# Editing a minibinder against acylphosphatase

Target, acylphosphatase: MVCHYLVKGRVQGVGFRWFVHREASAIGLHGWVRNTDDGEVEVVAAGEAEDLAELKEALRKGSRGSRVDAVVEHELVESEGEGLGPFQIEGAW

Starting minibinder: MSVREQLRELAEIIETGDPDRARQKMEDILAGLLDPSLSIARLAGEADDFLDAWPIVYAHLRAVGSPEIRAQAKAFYQAFHREAMRRLAQ

Co-folded model of the target and the binder:
Amino acid sequence: MVCHYLVKGRVQGVGFRWFVHREASAIGLHGWVRNTDDGEVEVVAAGEAEDLAELKEALRKGSRGSRVDAVVEHELVESEGEGLGPFQIEGAW
Amino acid sequence: MSVREQLRELAEIIETGDPDRARQKMEDILAGLLDPSLSIARLAGEADDFLDAWPIVYAHLRAVGSPEIRAQAKAFYQAFHREAMRRLAQ
């Protein structure tokens, strides 16, 4: 199962990508996280439905110092999950 | 000096090909994350600035980095990642 998340609120400049990486990796999800130009955080994650639900709850809670106003979730088609490796921060290494 | 400015300086040092200067700069940047006076909020901002600026360093490594400097940079990024995760997880 592959889902796309758009996290809205005060979520940039507050360590949110590190928080997402930690949570998704601990759950065992594949995918990535990045900052958008619109001040939001974008996540694509692949895994079991129960694991994705756990990630969504972590995103809604957010990191220390963040304020999460909304988490917009969309299920993606299977082909958009192709090539996803272990969870990573986009552009890091 | 901000993490962004320090990473720009690191990229310039990488272009010189001097592995000792590059290592010293990397150690200096990492030591800043261990500063006990930083609040968690300040550390979170510095860690985000690192992520935003790191692609500049990575581009320089791919273009002109020696094998020695590339190995140093990989170890540095991994050490920074581990420390940021440890500190921000409380």

All structures and binding effects described here are computed predictions, not measurements.

## Step 1: Asp52Tyr and Ala89Gln

If Asp52Tyr and Ala89Gln are made in the binder, binding is likely to be poorer. Originally, Asp52 on helix 3 forms a salt bridge with target Arg17, and Ala89 on helix 4 rests against target Arg22. The variant has no reliable bound pose. Tyrosine cannot supply the negative charge, a plausible cost, but either edit could be responsible. The starting design remains the running best.

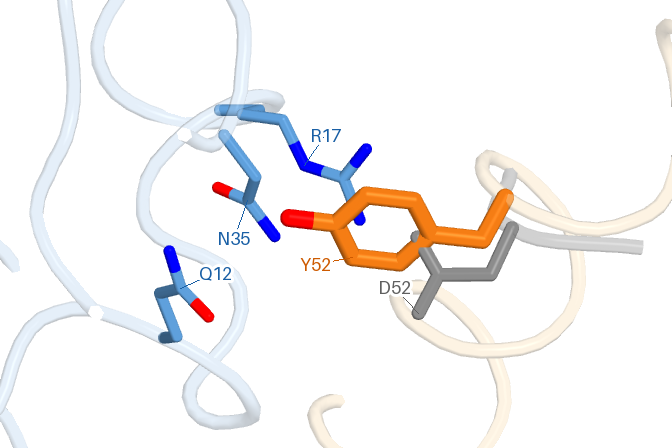
Asp52Tyr overlaid on the earlier pose, with the old side chain gray, the new one orange, and target Gln12, Arg17 and Asn35 blue. In every panel, a dashed line is a polar contact in that particular model; the text goes by what most predictions agree on, which may be fewer bonds.

## Step 2: Gly45Leu and Ala47Val

Gly45Leu with Ala47Val is expected to weaken binding. On helix 3, Gly45 grazes target Gly13, and Ala47 lies against target Trp18. Larger side chains may not fit here, although the variant's placement is too uncertain to show this.

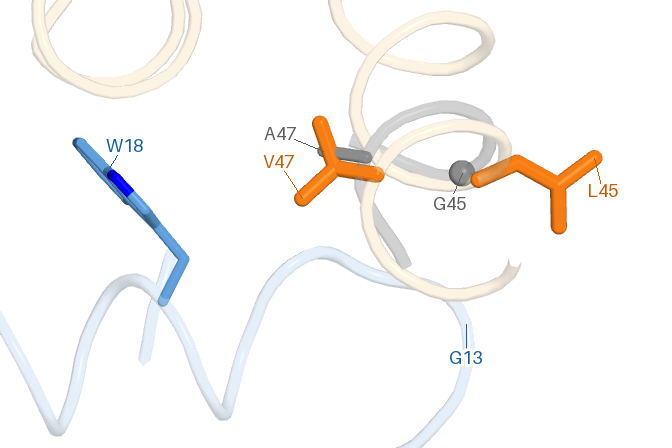
Gly45Leu and Ala47Val beside target Gly13 and Trp18.

## Step 3: Ala47Val and Gln90Glu

Scoring Ala47Val with Gln90Glu suggests poorer binding, again without a dependable pose. The binder's terminal Gln90 only brushes target Arg64. Suspicion falls on the recurring valine, whose branch may crowd target Trp18, but it is never tested alone.

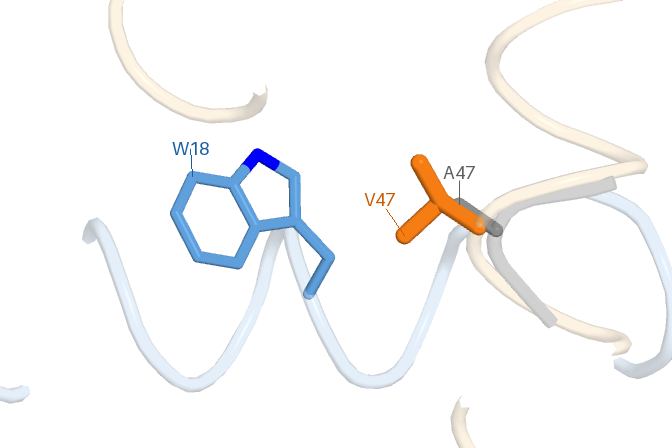
Ala47Val beside target Trp18.

## Step 4: Leu51Asp

Under Leu51Asp, predicted affinity goes down. Leu51, on helix 3, nestles among target Arg17, Trp18 and Ile89, whereas the aspartate variant cannot be placed with confidence. Burying a carboxylate against this largely nonpolar surface probably costs more than the nearby arginine can repay.

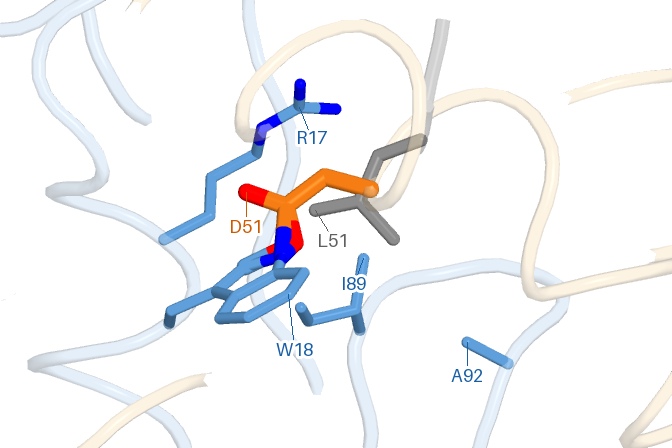
Leu51Asp among target Arg17, Trp18, Ile89 and Ala92.

## Step 5: Tyr77Arg and His81Leu

If Tyr77Arg and His81Leu are made, binding is likely to be poorer. On helix 4, Tyr77 contacts target Ala92, while His81 meets target Trp18 and His21. Removing both rings may loosen this face, but no trustworthy complex emerges, and the two effects cannot be separated.

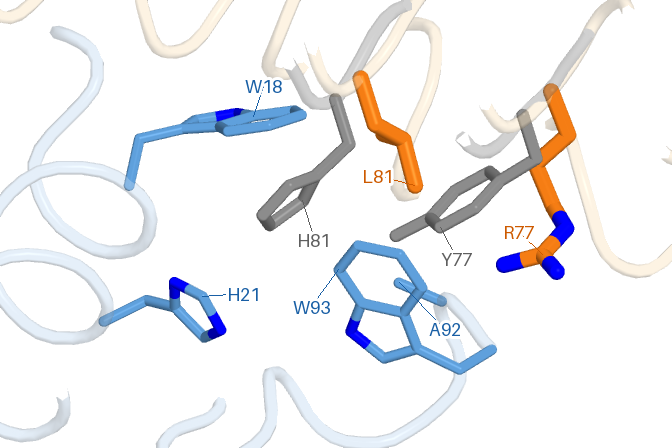
Tyr77Arg and His81Leu with target Trp18, His21, Ala92 and Trp93.

## Step 6: Tyr58Arg

Tyr58Arg is expected to improve binding. The helix 3 tyrosine leans on target Trp93. Arginine instead lies against target Gly91 and hydrogen-bonds to the backbone of target Ala92, while binder Trp54 loses its own bond to that backbone. A long, flexible hydrogen-bond donor seems to suit the target's C-terminal tail. This variant becomes the running best.

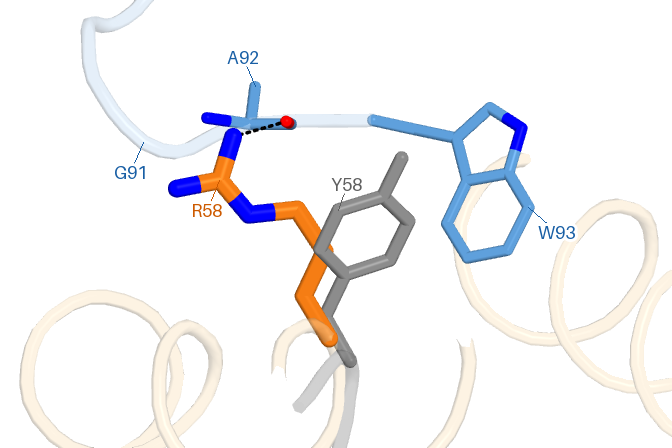
Tyr58Arg beside target Gly91, Ala92 and Trp93.

## Step 7: Lys74Asn and His81Pro

Scoring Lys74Asn with His81Pro suggests poorer binding. Position 74, on helix 4, touches target Trp93 with either side chain. Pro81 still meets target Trp18 but loses the histidine's packing and hydrogen bond with target His21. Elsewhere, the losses include binder Ala47's contact with Trp18. Proline lacks a backbone amide hydrogen and may distort the helix.

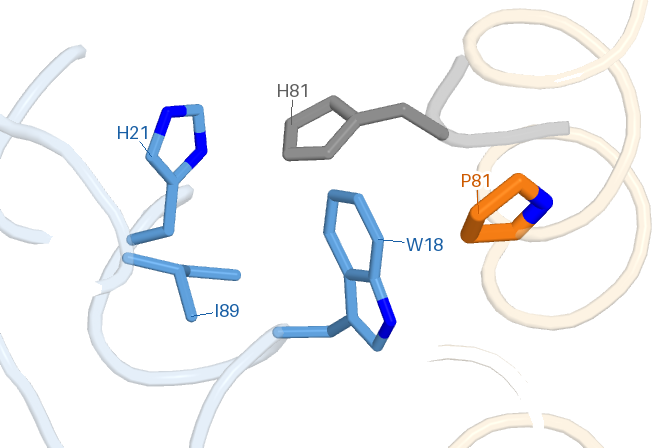
His81Pro with target Trp18, His21 and Ile89.

## Step 8: Leu51Pro and Arg58Glu

Under Leu51Pro and Arg58Glu, predicted affinity falls sharply, leaving no credible pose. Proline replaces the leucine seated on target Arg17, Trp18 and Ile89 and may bend helix 3. Glutamate cannot donate arginine's hydrogen bond to target Ala92. Both could contribute.

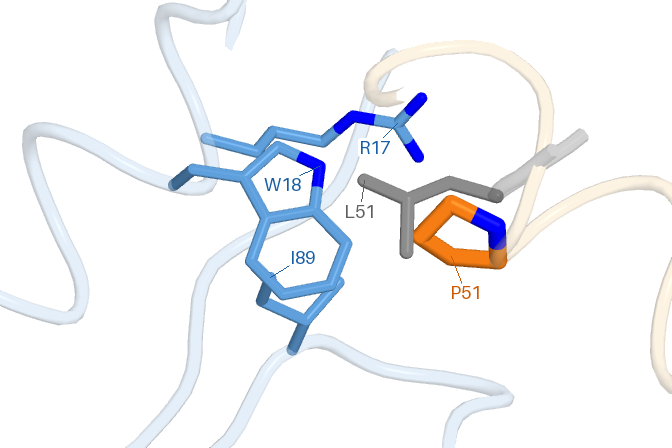
Leu51Pro with target Arg17, Trp18 and Ile89.

## Step 9: Leu51Lys and Arg86Leu

If Leu51Lys and Arg86Leu are made, binding is likely to be far poorer. The new contacts are uncertain, but Arg86 on helix 4 scarcely reaches target Arg22, making position 51 the likelier cause. Lysine would bring a positive charge into a nonpolar contact beside target Arg17.

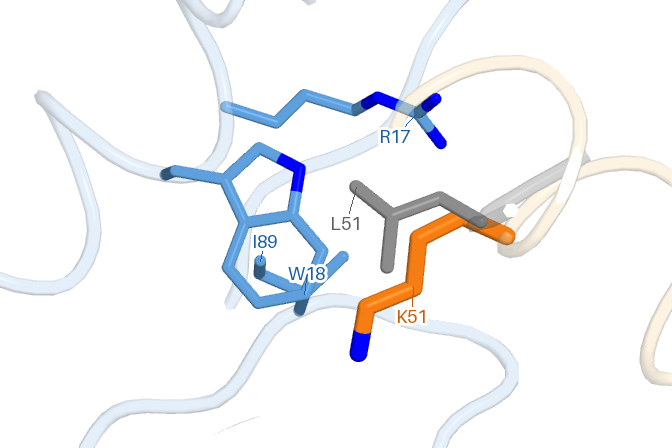
Leu51Lys with target Arg17, Trp18 and Ile89.

## Step 10: Phe80Arg

Phe80Arg is expected to weaken binding. Phe80, on helix 4, sits against target Trp18, whereas arginine finds no lasting contact with the target. The indole apparently favors a nonpolar ring over a flexible, charged neighbor at this position.

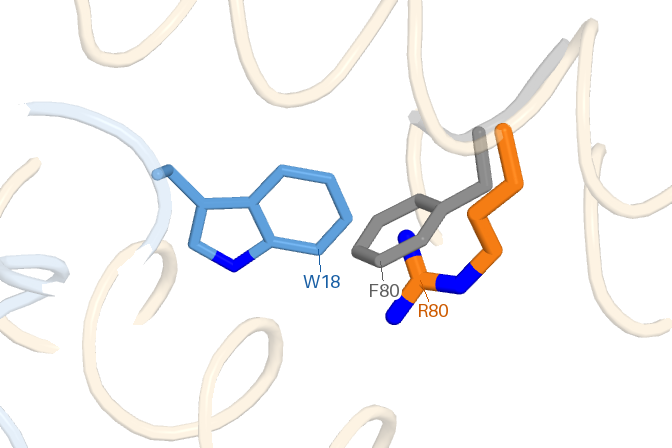
Phe80Arg beside target Trp18.

## Step 11: Tyr77His and Phe80Trp

Scoring Tyr77His with Phe80Trp suggests much better binding. Where Tyr77 simply touches target Ala92 and Trp93, His77 hydrogen-bonds to the Ala92 backbone and keeps the Trp93 contact. Trp80 meets target Trp18 with a broader ring system than phenylalanine offers. Meanwhile, binder Arg58 shifts from target Gly91 and Ala92 to Trp93, packing against it and bonding to its backbone.

The gain may reflect both a better fit to the tail and fuller coverage of Trp18, so neither edit takes sole credit. Both join Arg58 in the running best.

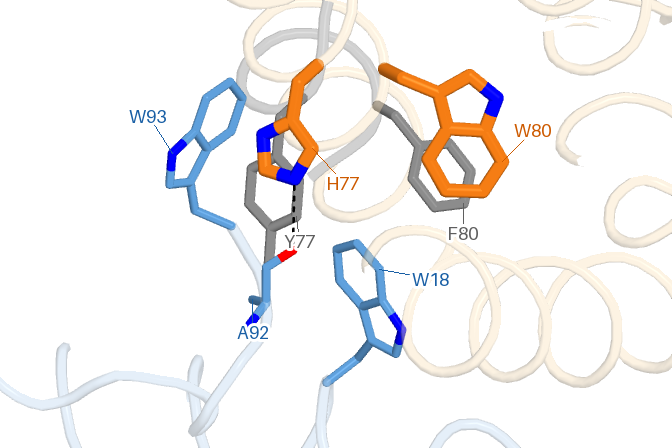
Tyr77His and Phe80Trp with target Trp18, Ala92 and Trp93.

## Step 12: Asp48Glu and Leu51Phe

Under Asp48Glu and Leu51Phe, modelled affinity drops steeply, and the pose becomes uncertain. Asp48, on helix 3, hydrogen-bonds to the backbone of target Gly13, Val14 and Gly15 and forms a salt bridge with target Arg17. An extra methylene could push the carboxylate out of register. Phenylalanine may also be too bulky for leucine's place beside target Trp18 and Ala92.

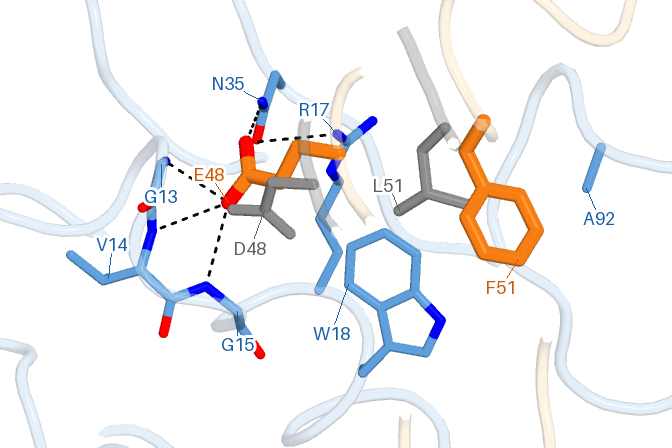
Asp48Glu and Leu51Phe with target Gly13, Val14, Gly15, Arg17 and Trp18.

## Step 13: Thr16Asn and His77Arg

If Thr16Asn and His77Arg are made, binding is likely to be much poorer. Position 16, on helix 1, has no persistent target contact in either form. Arg77 keeps the backbone bond to target Ala92 and touches target Trp93, but binder Trp54 and Lys74 lose hold of Trp93. Arginine may disturb the tail's seating, though the contacts do not fully explain so large a loss.

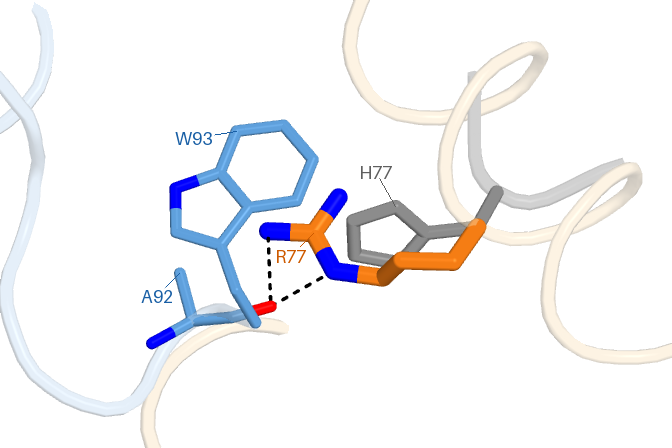
His77Arg beside target Ala92 and Trp93.

## Step 14: Ile40Pro and His81Phe

Ile40Pro with His81Phe is expected to improve binding. On helix 3, Pro40 gives up isoleucine's faint contact with target Arg64. His81 by now touches only target Trp18, whereas Phe81 also reaches target His21 and Ile89. This wider nonpolar packing plausibly outweighs binder Lys74's lost contact with target Trp93, although proline may contribute too. Both edits enter the running best.

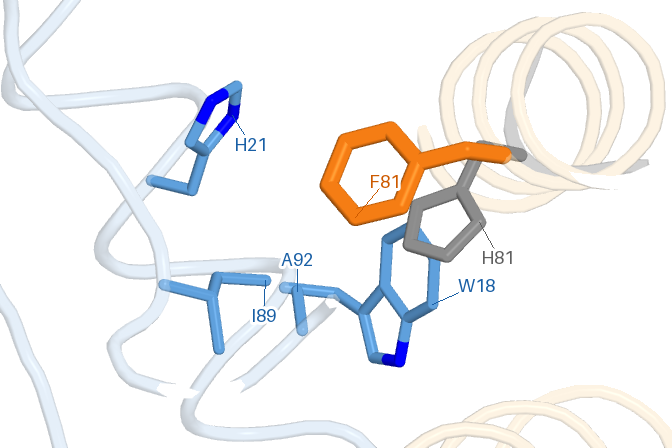
His81Phe among target Trp18, His21, Ile89 and Ala92.

## Step 15: Leu51Gln and Asp52Gln

Scoring Leu51Gln with Asp52Gln suggests far poorer binding, with no convincing bound arrangement. One glutamine makes the contact with target Trp18 and Ile89 polar, and the other removes a charge that pairs with target Arg17. Either loss could matter.

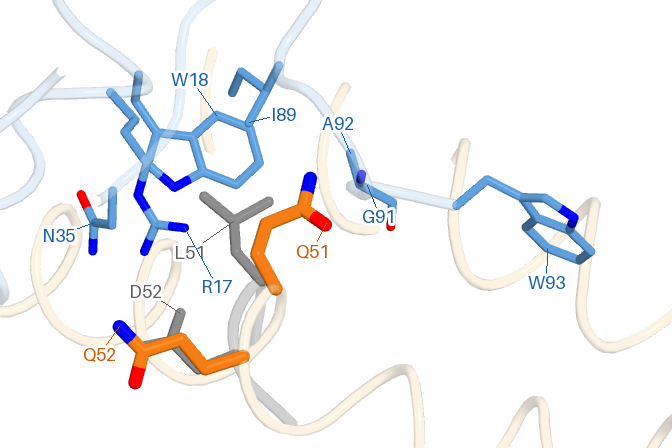
Leu51Gln and Asp52Gln overlaid on the earlier pose, near target Arg17, Trp18, Asn35 and Ile89.

## Step 16: Ala31Gly and Trp54Phe

Under Ala31Gly and Trp54Phe, predicted affinity holds roughly steady. Position 31, on helix 2, makes no stable target contact before or after. On helix 3, Phe54 meets target Trp93 as tryptophan does, so a smaller ring appears sufficient. Binder Lys74 and Met85 gain contacts with target Trp93 and Arg22, respectively, without evident net benefit. The running best is unchanged.

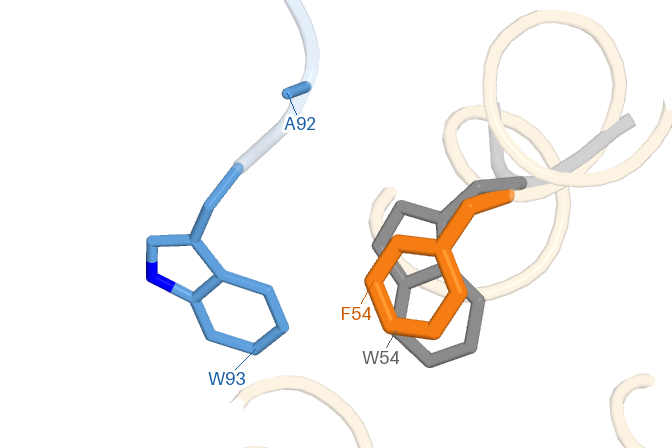
Trp54Phe beside target Ala92 and Trp93.

## Step 17: Asp52Asn and Ala89Ser

If Asp52Asn and Ala89Ser are made, binding is likely to be poorer. Serine preserves alanine's contact with target Arg22, while asparagine replaces the salt bridge to target Arg17 with a hydrogen bond. Binder Lys74 and Met85 gain the same contacts as in step 16. The missing charge is the likeliest explanation, though it is not isolated, and neither edit is kept.

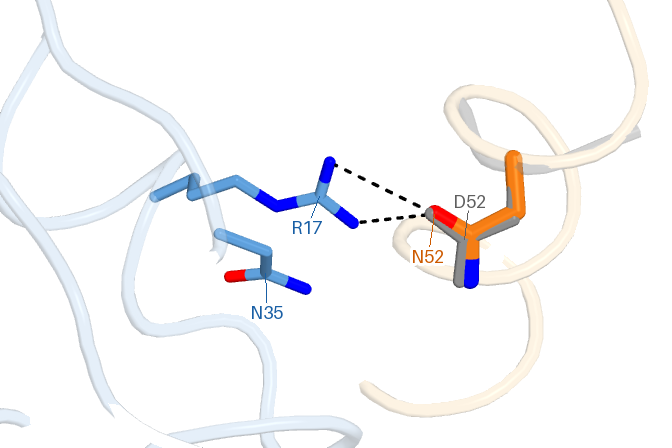
Asp52Asn beside target Arg17 and Asn35.

## Ile40Pro, Tyr58Arg, Tyr77His, Phe80Trp and His81Phe together

The overall best design, reached in step 14, carries these five edits. Its complex is confidently modelled, and it is predicted to bind far better than the starting design.

Final sequence: MSVREQLRELAEIIETGDPDRARQKMEDILAGLLDPSLSPARLAGEADDFLDAWPIVRAHLRAVGSPEIRAQAKAFHQAWFREAMRRLAQ

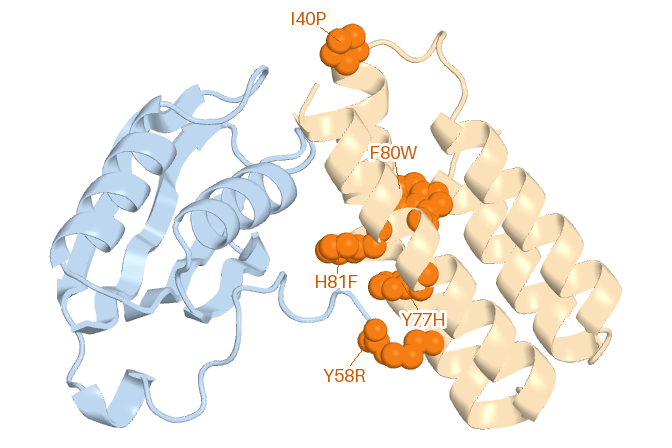
The final complex, with the target pale blue, the binder pale orange and the changed side chains as orange spheres.

## What the target wants from a binder

On binder helix 3, the predictions favor Asp48 against the target's Gly13–Gly15 backbone, negative charges at 48 and 52 for target Arg17, and leucine at 51. Around target Trp18, they favor a small Ala47 and aromatic Trp80 and Phe81, supported by binder Ala84, Met85 and Leu88. For the target's tail, they favor the hydrogen-bond donors Arg58 and His77, with an aromatic ring at 54.

The predictions disfavor aspartate at binder position 51 and arginine at 80. With the weaker evidence of paired edits, they also argue against the other replacements tried at 51, enlarging residue 47 or 48, neutralizing 52, and placing arginine at 77 or proline at 81.